Client: How does a nanobody cover exposed greasy side chains without stranding the charges and backbone groups around them? That is the problem at this site on an SCP2 domain-containing protein from Actinomycetota.

The target: MNDTRTIQFRVVMAKNDERVDGPDDADTVATIAKADAAMDPTVAFMRGKLKITGPTGPLFDALSSGRAAEVIARLLAG

The starting nanobody: EVQLQASGGGFVQPGGSLRLSCAASGATSGLVIAGWFRQAPGKEREFVSAILNYRTEKHYYADSVKGRFTISRDNSKNTVYLQMNSLRAEDTATYYCAWVKLGSDGEGYSYWGQGTQVTVSS

Here is the predicted structure of the unmutated complex.
Amino acid sequence: MNDTRTIQFRVVMAKNDERVDGPDDADTVATIAKADAAMDPTVAFMRGKLKITGPTGPLFDALSSGRAAEVIARLLAG
Amino acid sequence: EVQLQASGGGFVQPGGSLRLSCAASGATSGLVIAGWFRQAPGKEREFVSAILNYRTEKHYYADSVKGRFTISRDNSKNTVYLQMNSLRAEDTATYYCAWVKLGSDGEGYSYWGQGTQVTVSS
């Protein structure tokens, strides 16, 4: 399955302090708080800690490929 | 449009084993995540285990159950299992299964089962 839709990830480090990867006009935006960001993002999603707007297909692609974990870990580390 | 039936709970002695099942029926194409949560009286619902089956298959466990619980899936029956070994009193809870479906529109839909009681006591 080819998913041409885009995804942006956000890690909320503090009030008014977010670290962002991906285009600002992404079809899907996935957001997680710093406190939860070390958790595997698939687990975080099922626990309601990885918040999403837009279609979920791009998220599932990123979860299954390992890209979501890689991006969120990089954003967390700075 | 997806119905979940959780079963396999019961009363067991510490150190014993139980196997939980969660069968999905109805419009089941596109089921990509299945998992188990549990809730003890007066406590928040907590994550136990999950299986992601989207392009690849990945298994997830809460630290408190690693090495004791095993999640598996039988795709021919749309059923997820939780094998629980070396049970302890603190595993006592109502166990809930959940499934996440990726719809043809690209949206995710979550479904929850009724729950099955697991009681571990001497």

Consultant: All structures and outcomes here are computed, and no experiment supports them. Numbering runs sequentially along each chain, without an antibody scheme. Edits always belong to the binder, and I label target residues as such.

Client: Take L52I with Y54V, in CDR2. L52 rests on target T42, L63 and S64, and Y54 on target F60, D61 and S64.

Consultant: This variant scores far below the start. No reliable pose emerges, so I can only infer that these beta-branched side chains fit the helix poorly.

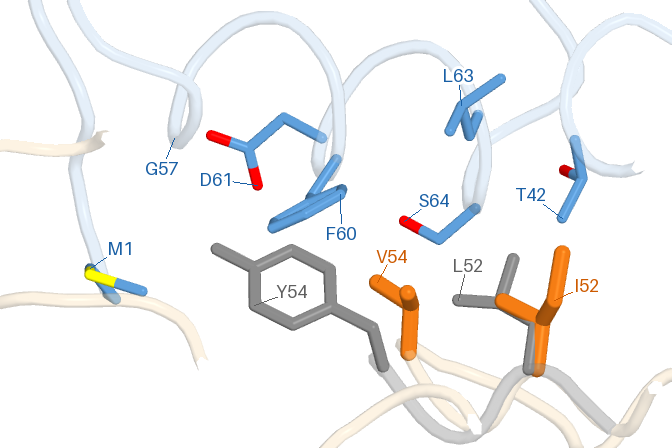
L52I and Y54V overlaid on the earlier pose near target F60, L63 and S64, with old side chains gray, new ones orange and target residues blue. In every panel, a dashed line is a polar contact in that particular model; a bond that most other predictions lack is treated as absent in the text.

Client: What about G106D with G108S, in CDR3? Both glycines hydrogen-bond to target T56 through their backbones.

Consultant: The modelled interface improves, making this the running best. D106 keeps the backbone bonds, touches target P55 and forms a salt bridge with target R5, while S108 meets target T56 and F60. Either new side chain could explain the gain.

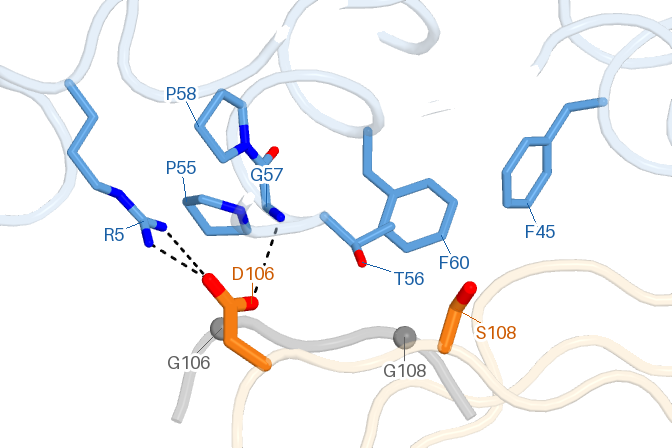
G106D and G108S beside target R5, P55, T56 and F60.

Client: And D106K with E107L? D106 holds that salt bridge, while E107 only grazes target T56.

Consultant: Predicted affinity decreases. K106 has no stable contact, and L107 still only grazes. A positive charge probably suits the neighborhood of target R5 poorly.

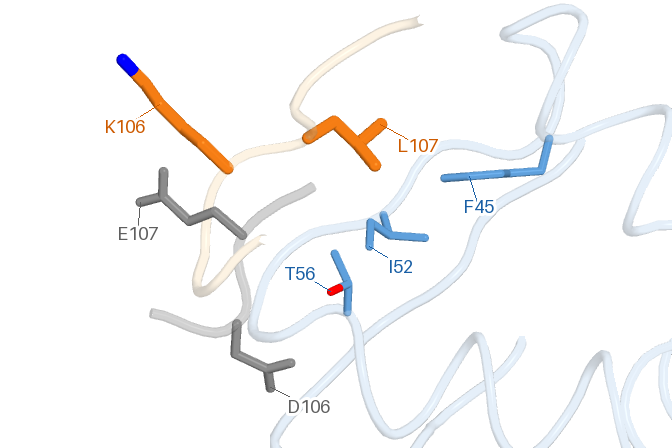
D106K and E107L near target I52 and T56, with the old binder overlaid on the new pose.

Client: How do I33T and Y54D fare? I33, in CDR1, covers target T42, F45 and M46; Y54 lies against target F60 and D61.

Consultant: The modelled interface deteriorates sharply. The pose shifts, T33 meets target T56 and F60 instead, and D54 disengages. Losing nonpolar surface at both positions is a plausible cause.

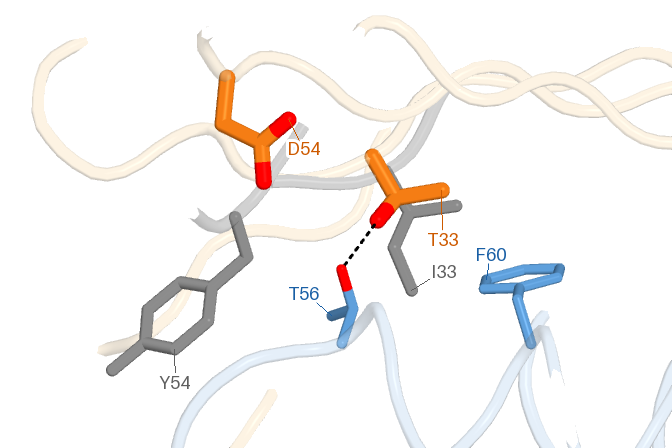
I33T and Y54D with target T56 and F60, the old binder overlaid on the new pose.

Client: Consider D106G with S108L. D106 pairs with target R5, and S108 touches target T56 and F60.

Consultant: That is far inferior by the score. L108 reaches target F45 too, but the salt bridge disappears and binder L102 leaves target F60. The added bulk apparently fails to repay those losses.

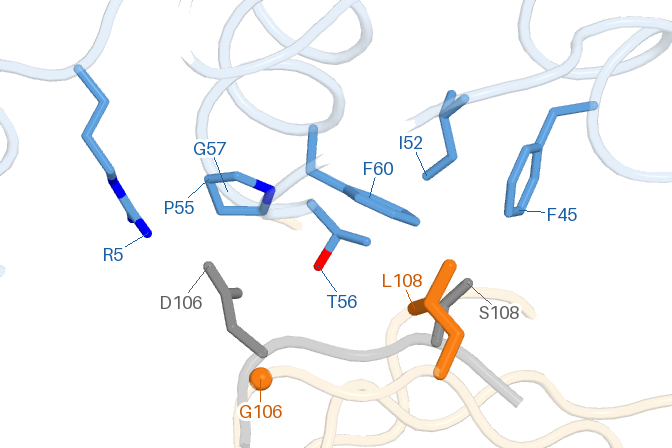
D106G and S108L among target R5, F45, T56 and F60.

Client: What of Y54Q with S108R? Both old residues touch target F60, and Y54's backbone bonds to target S64.

Consultant: Predicted affinity drops steeply. Q54 makes no lasting contact, R108 lies on target F45, and binder R55 loses its salt bridge to target D61. Loosening CDR2's hold may be the cost.

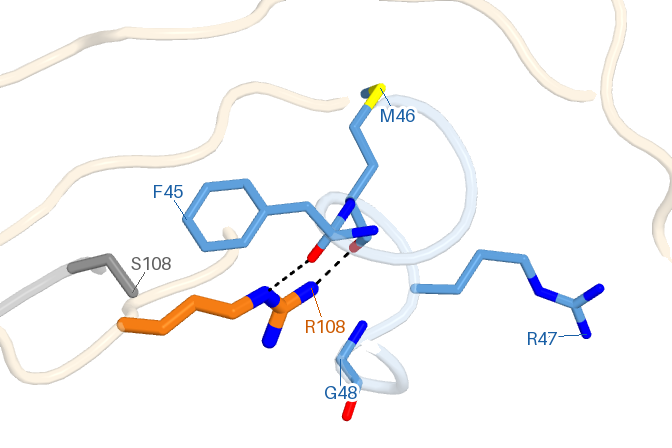
S108R near target F45, M46 and R47, with the old binder overlaid on the new pose.

Client: Suppose we take T56V with E107Y. The binder's T56, in CDR2, skims target S64, and E107 skims the target's T56.

Consultant: This variant scores above the running best and replaces it. V56 settles against target S64, and Y107 against target G54 and P55. Both firm up marginal contacts, which probably helps; aromatic rings often stack well on proline.

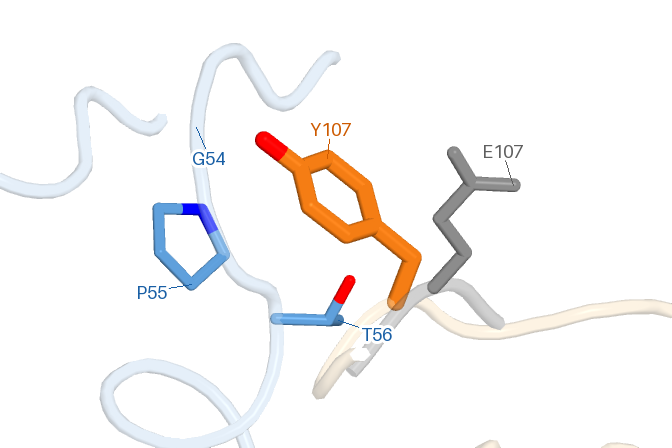
E107Y beside target G54, P55 and T56.

Client: Then I33F with Y107L? I33 now contacts target F45, M46 and F60, while Y107 covers target G54 and P55.

Consultant: By the model, it is much less likely to bind. F33 touches only target T42 and M46, and L107 hardly reaches the loop. A ring may fit badly at 33 yet be missed at 107.

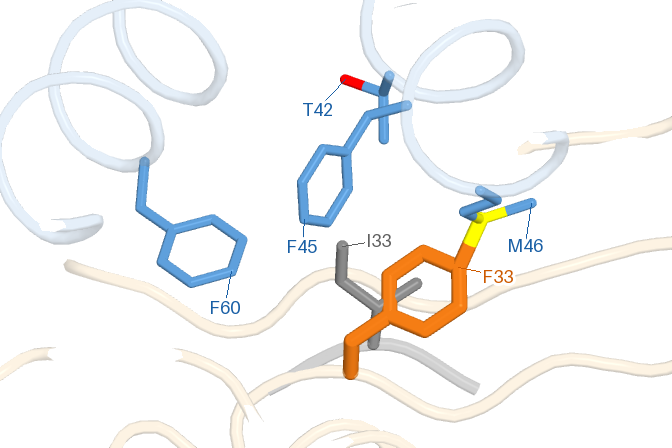
I33F among target T42, F45, M46 and F60.

Client: How about D106L with Y107F? Both old residues lie on target P55, and D106 also bonds to target R5 and T56.

Consultant: It scores below the running best. L106 merely brushes target I52, F107 moves to target F45, and binder S108 loses target T56. CDR3 seems to slip without its polar anchors.

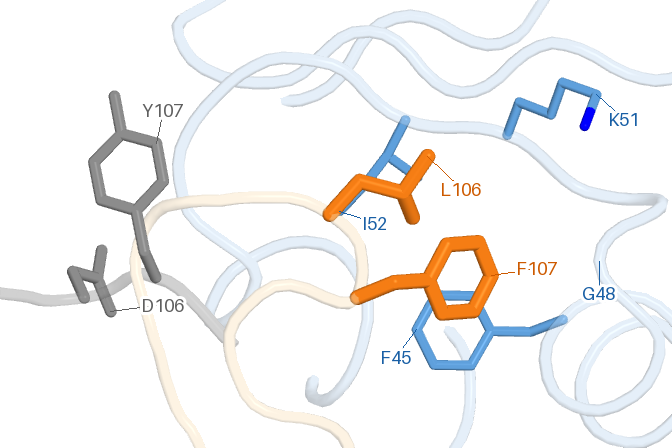
D106L and Y107F near target F45 and I52, with the old binder overlaid on the new pose.

Client: And G35Y with L52I? G35, in CDR1, scarcely meets target M46; L52 sits on target L63 and S64.

Consultant: The modelled interface deteriorates greatly. Y35 contacts target M46 and bonds to its backbone, but binder F37 loses that methionine and I52 disengages. The new ring may just displace an existing contact.

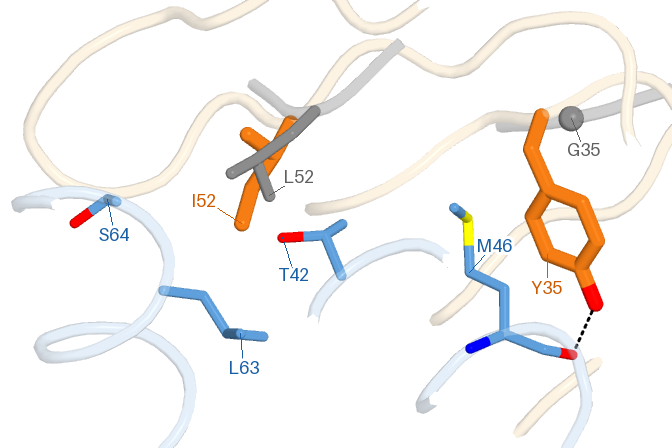
G35Y and L52I with target M46, L63 and S64.

Client: What happens with I33H and A98L? I33 spans target F45, M46 and F60; A98, at the base of CDR3, grazes target M46.

Consultant: Predicted affinity falls a long way. L98 gains target M46, but H33 retains only target F60. The more polar histidine probably covers this greasy patch poorly.

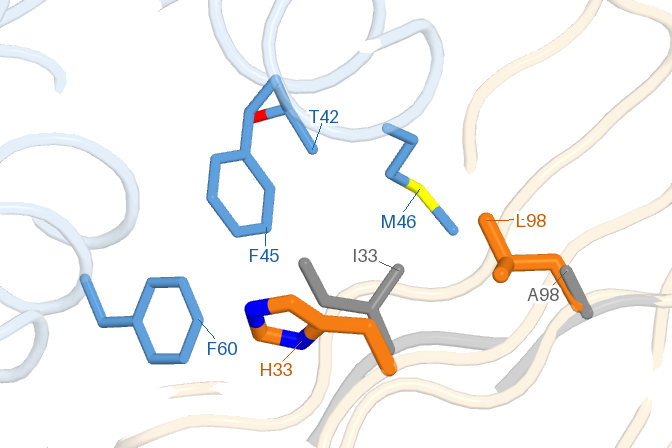
I33H and A98L around target F45, M46 and F60.

Client: Take Y54D with L102Y. Y54 touches target F60 and D61; L102, in CDR3, touches target T56, G57 and F60.

Consultant: The variant scores far below the running best. Y102 keeps the same partners. D54 hydrogen-bonds to target S64 but sits near the like charge of target D61, suggesting repulsion on top of lost packing.

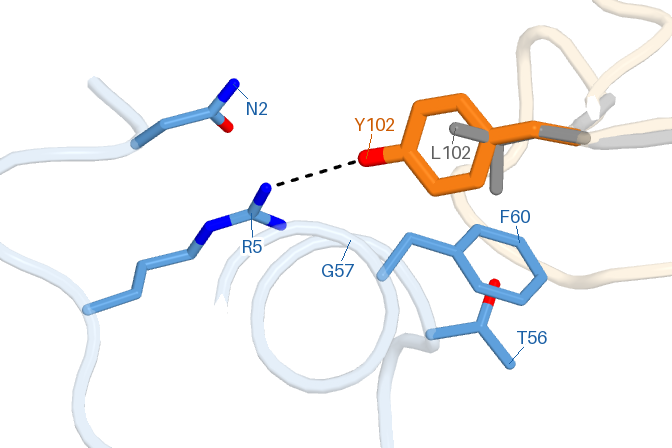
L102Y beside target T56, G57 and F60.

Client: What about Y54N with S108T? Y54 lies on target F60 and D61, while S108 bonds to target T56 and touches target F60.

Consultant: Binding is much less likely, by the model. N54 hydrogen-bonds to target F60, D61 and S64; T108 adds target F45 but loses its backbone bond. Polar bonds may be poor substitutes for a broad ring, though the threonine could also be responsible.

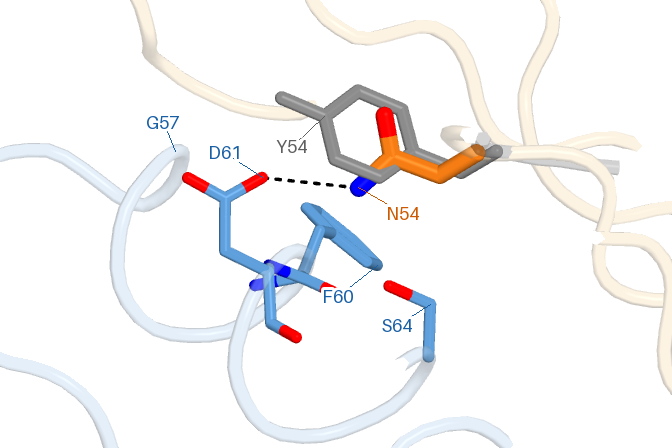
Y54N near target F60, D61 and S64.

Client: And K58N with S108L? K58, in CDR2, bonds to the backbone of target L63 and S64, and S108 to target T56.

Consultant: There is a large decrease in predicted affinity. N58 keeps only target S64. L108 gains target F45 but loses its bond, and binder Y107 leaves the target loop. Bulk at 108 may again disturb CDR3.

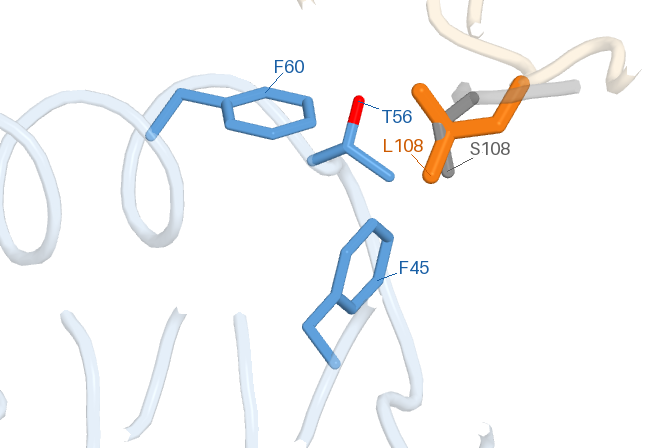
S108L among target F45, T56 and F60.

Client: How does I33H fare with S108G? I33 covers target F45, M46 and F60, and S108 meets target T56 and F60.

Consultant: It is far inferior by the score. With no dependable pose, contacts cannot explain why, although both variants carrying H33 fare badly.

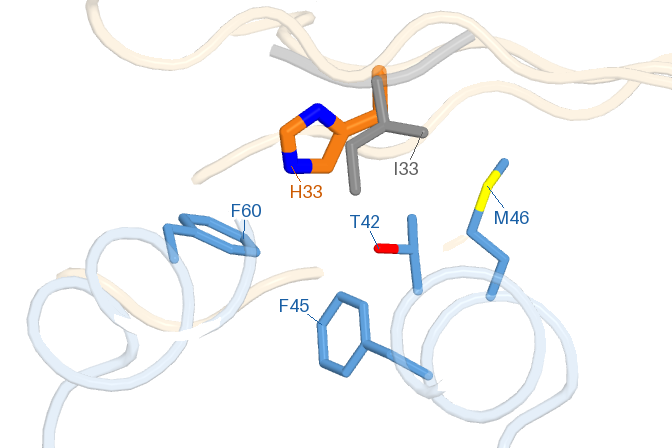
I33H with target T42, F45, M46 and F60.

Client: Consider I33L with N53L. I33 has those same partners, while N53, in CDR2, has no regular target contact.

Consultant: Predicted affinity increases, and this becomes the running best. L33 spans target T42, F45, M46 and F60, and binder L52 gains target F60. Leucine's shape may fit better, but L53, though still out of contact, could contribute indirectly.

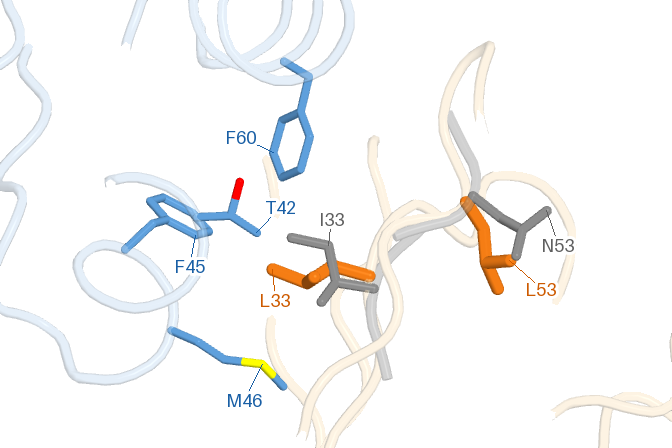
I33L and N53L with target T42, F45, M46 and F60.

Client: What of L33Y with Y54R? L33 covers that patch, and Y54 rests on target F60 and hydrogen-bonds to target D61 and S64.

Consultant: The modelled interface deteriorates badly. R54 forms a salt bridge with target D61, but Y33 loses target F45 and F60, as phenylalanine does there. The charge pair seemingly cannot offset poorer packing.

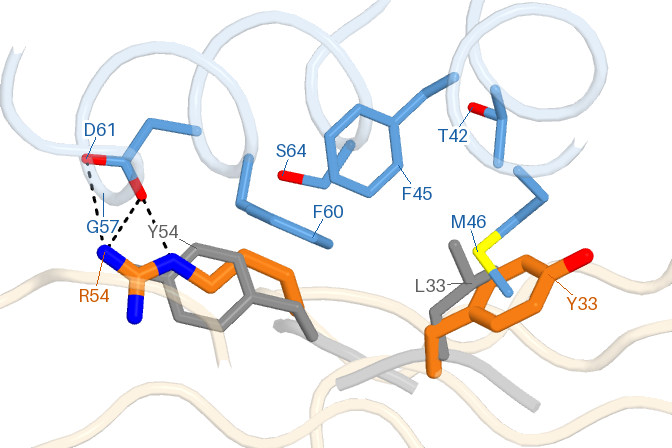
L33Y and Y54R among target M46, F60, D61 and S64.

Client: And G35K with Y107W? G35 just brushes target M46, while Y107 lies over target G54 and P55.

Consultant: This scores far below the running best. W107 keeps both partners. K35 bonds to the backbone of target M46, and binder F37 again loses that residue. I suspect crowding at 35, though neither edit is isolated.

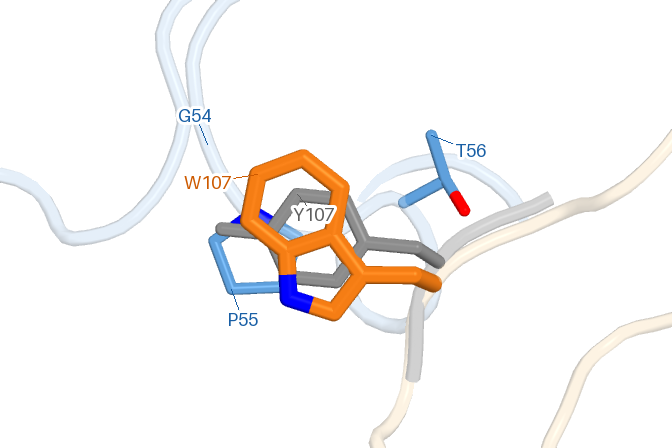
Y107W beside target G54, P55 and T56.

Client: Which design comes out best overall?

Consultant: The one carrying G106D, G108S, T56V, E107Y, I33L and N53L. It scores far above the start, with a confidently predicted interface.

Its sequence: EVQLQASGGGFVQPGGSLRLSCAASGATSGLVLAGWFRQAPGKEREFVSAILLYRVEKHYYADSVKGRFTISRDNSKNTVYLQMNSLRAEDTATYYCAWVKLGSDDYSYSYWGQGTQVTVSS

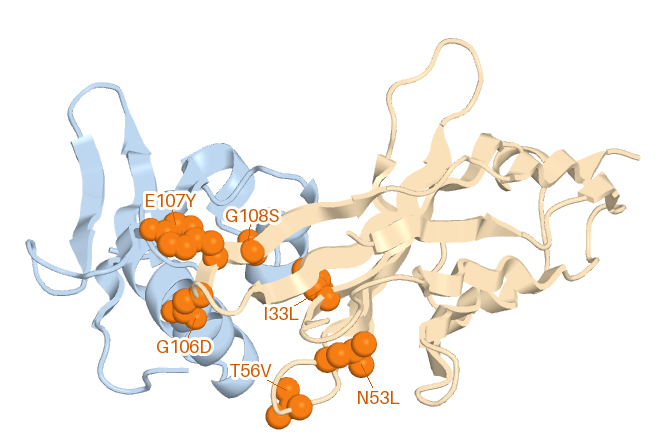
The final complex, with the target pale blue, the binder pale orange and side chains that differ from the start as orange spheres.

Client: So what does this target want from a binder?

Consultant: The predictions favor nonpolar cover for target F45, M46, F60 and L63: leucines at binder 33 and 52, supported by V32, F37 and V100. Framework F47 and Y60 cover target V43. In CDR2, they favor tyrosine at 54 for packing and hydrogen bonding, R55 opposite target D61, and valine at 56. In CDR3, they favor aspartate at 106 facing target R5, tyrosine at 107 over target P55, and a small serine at 108 bonding to target T56.

Because the edits come in pairs, individual preferences remain inferences. Still, the predictions argue against rings or polar residues at binder 33, bulk at 35 or 108, isoleucine at 52, and giving up Y54 or D106.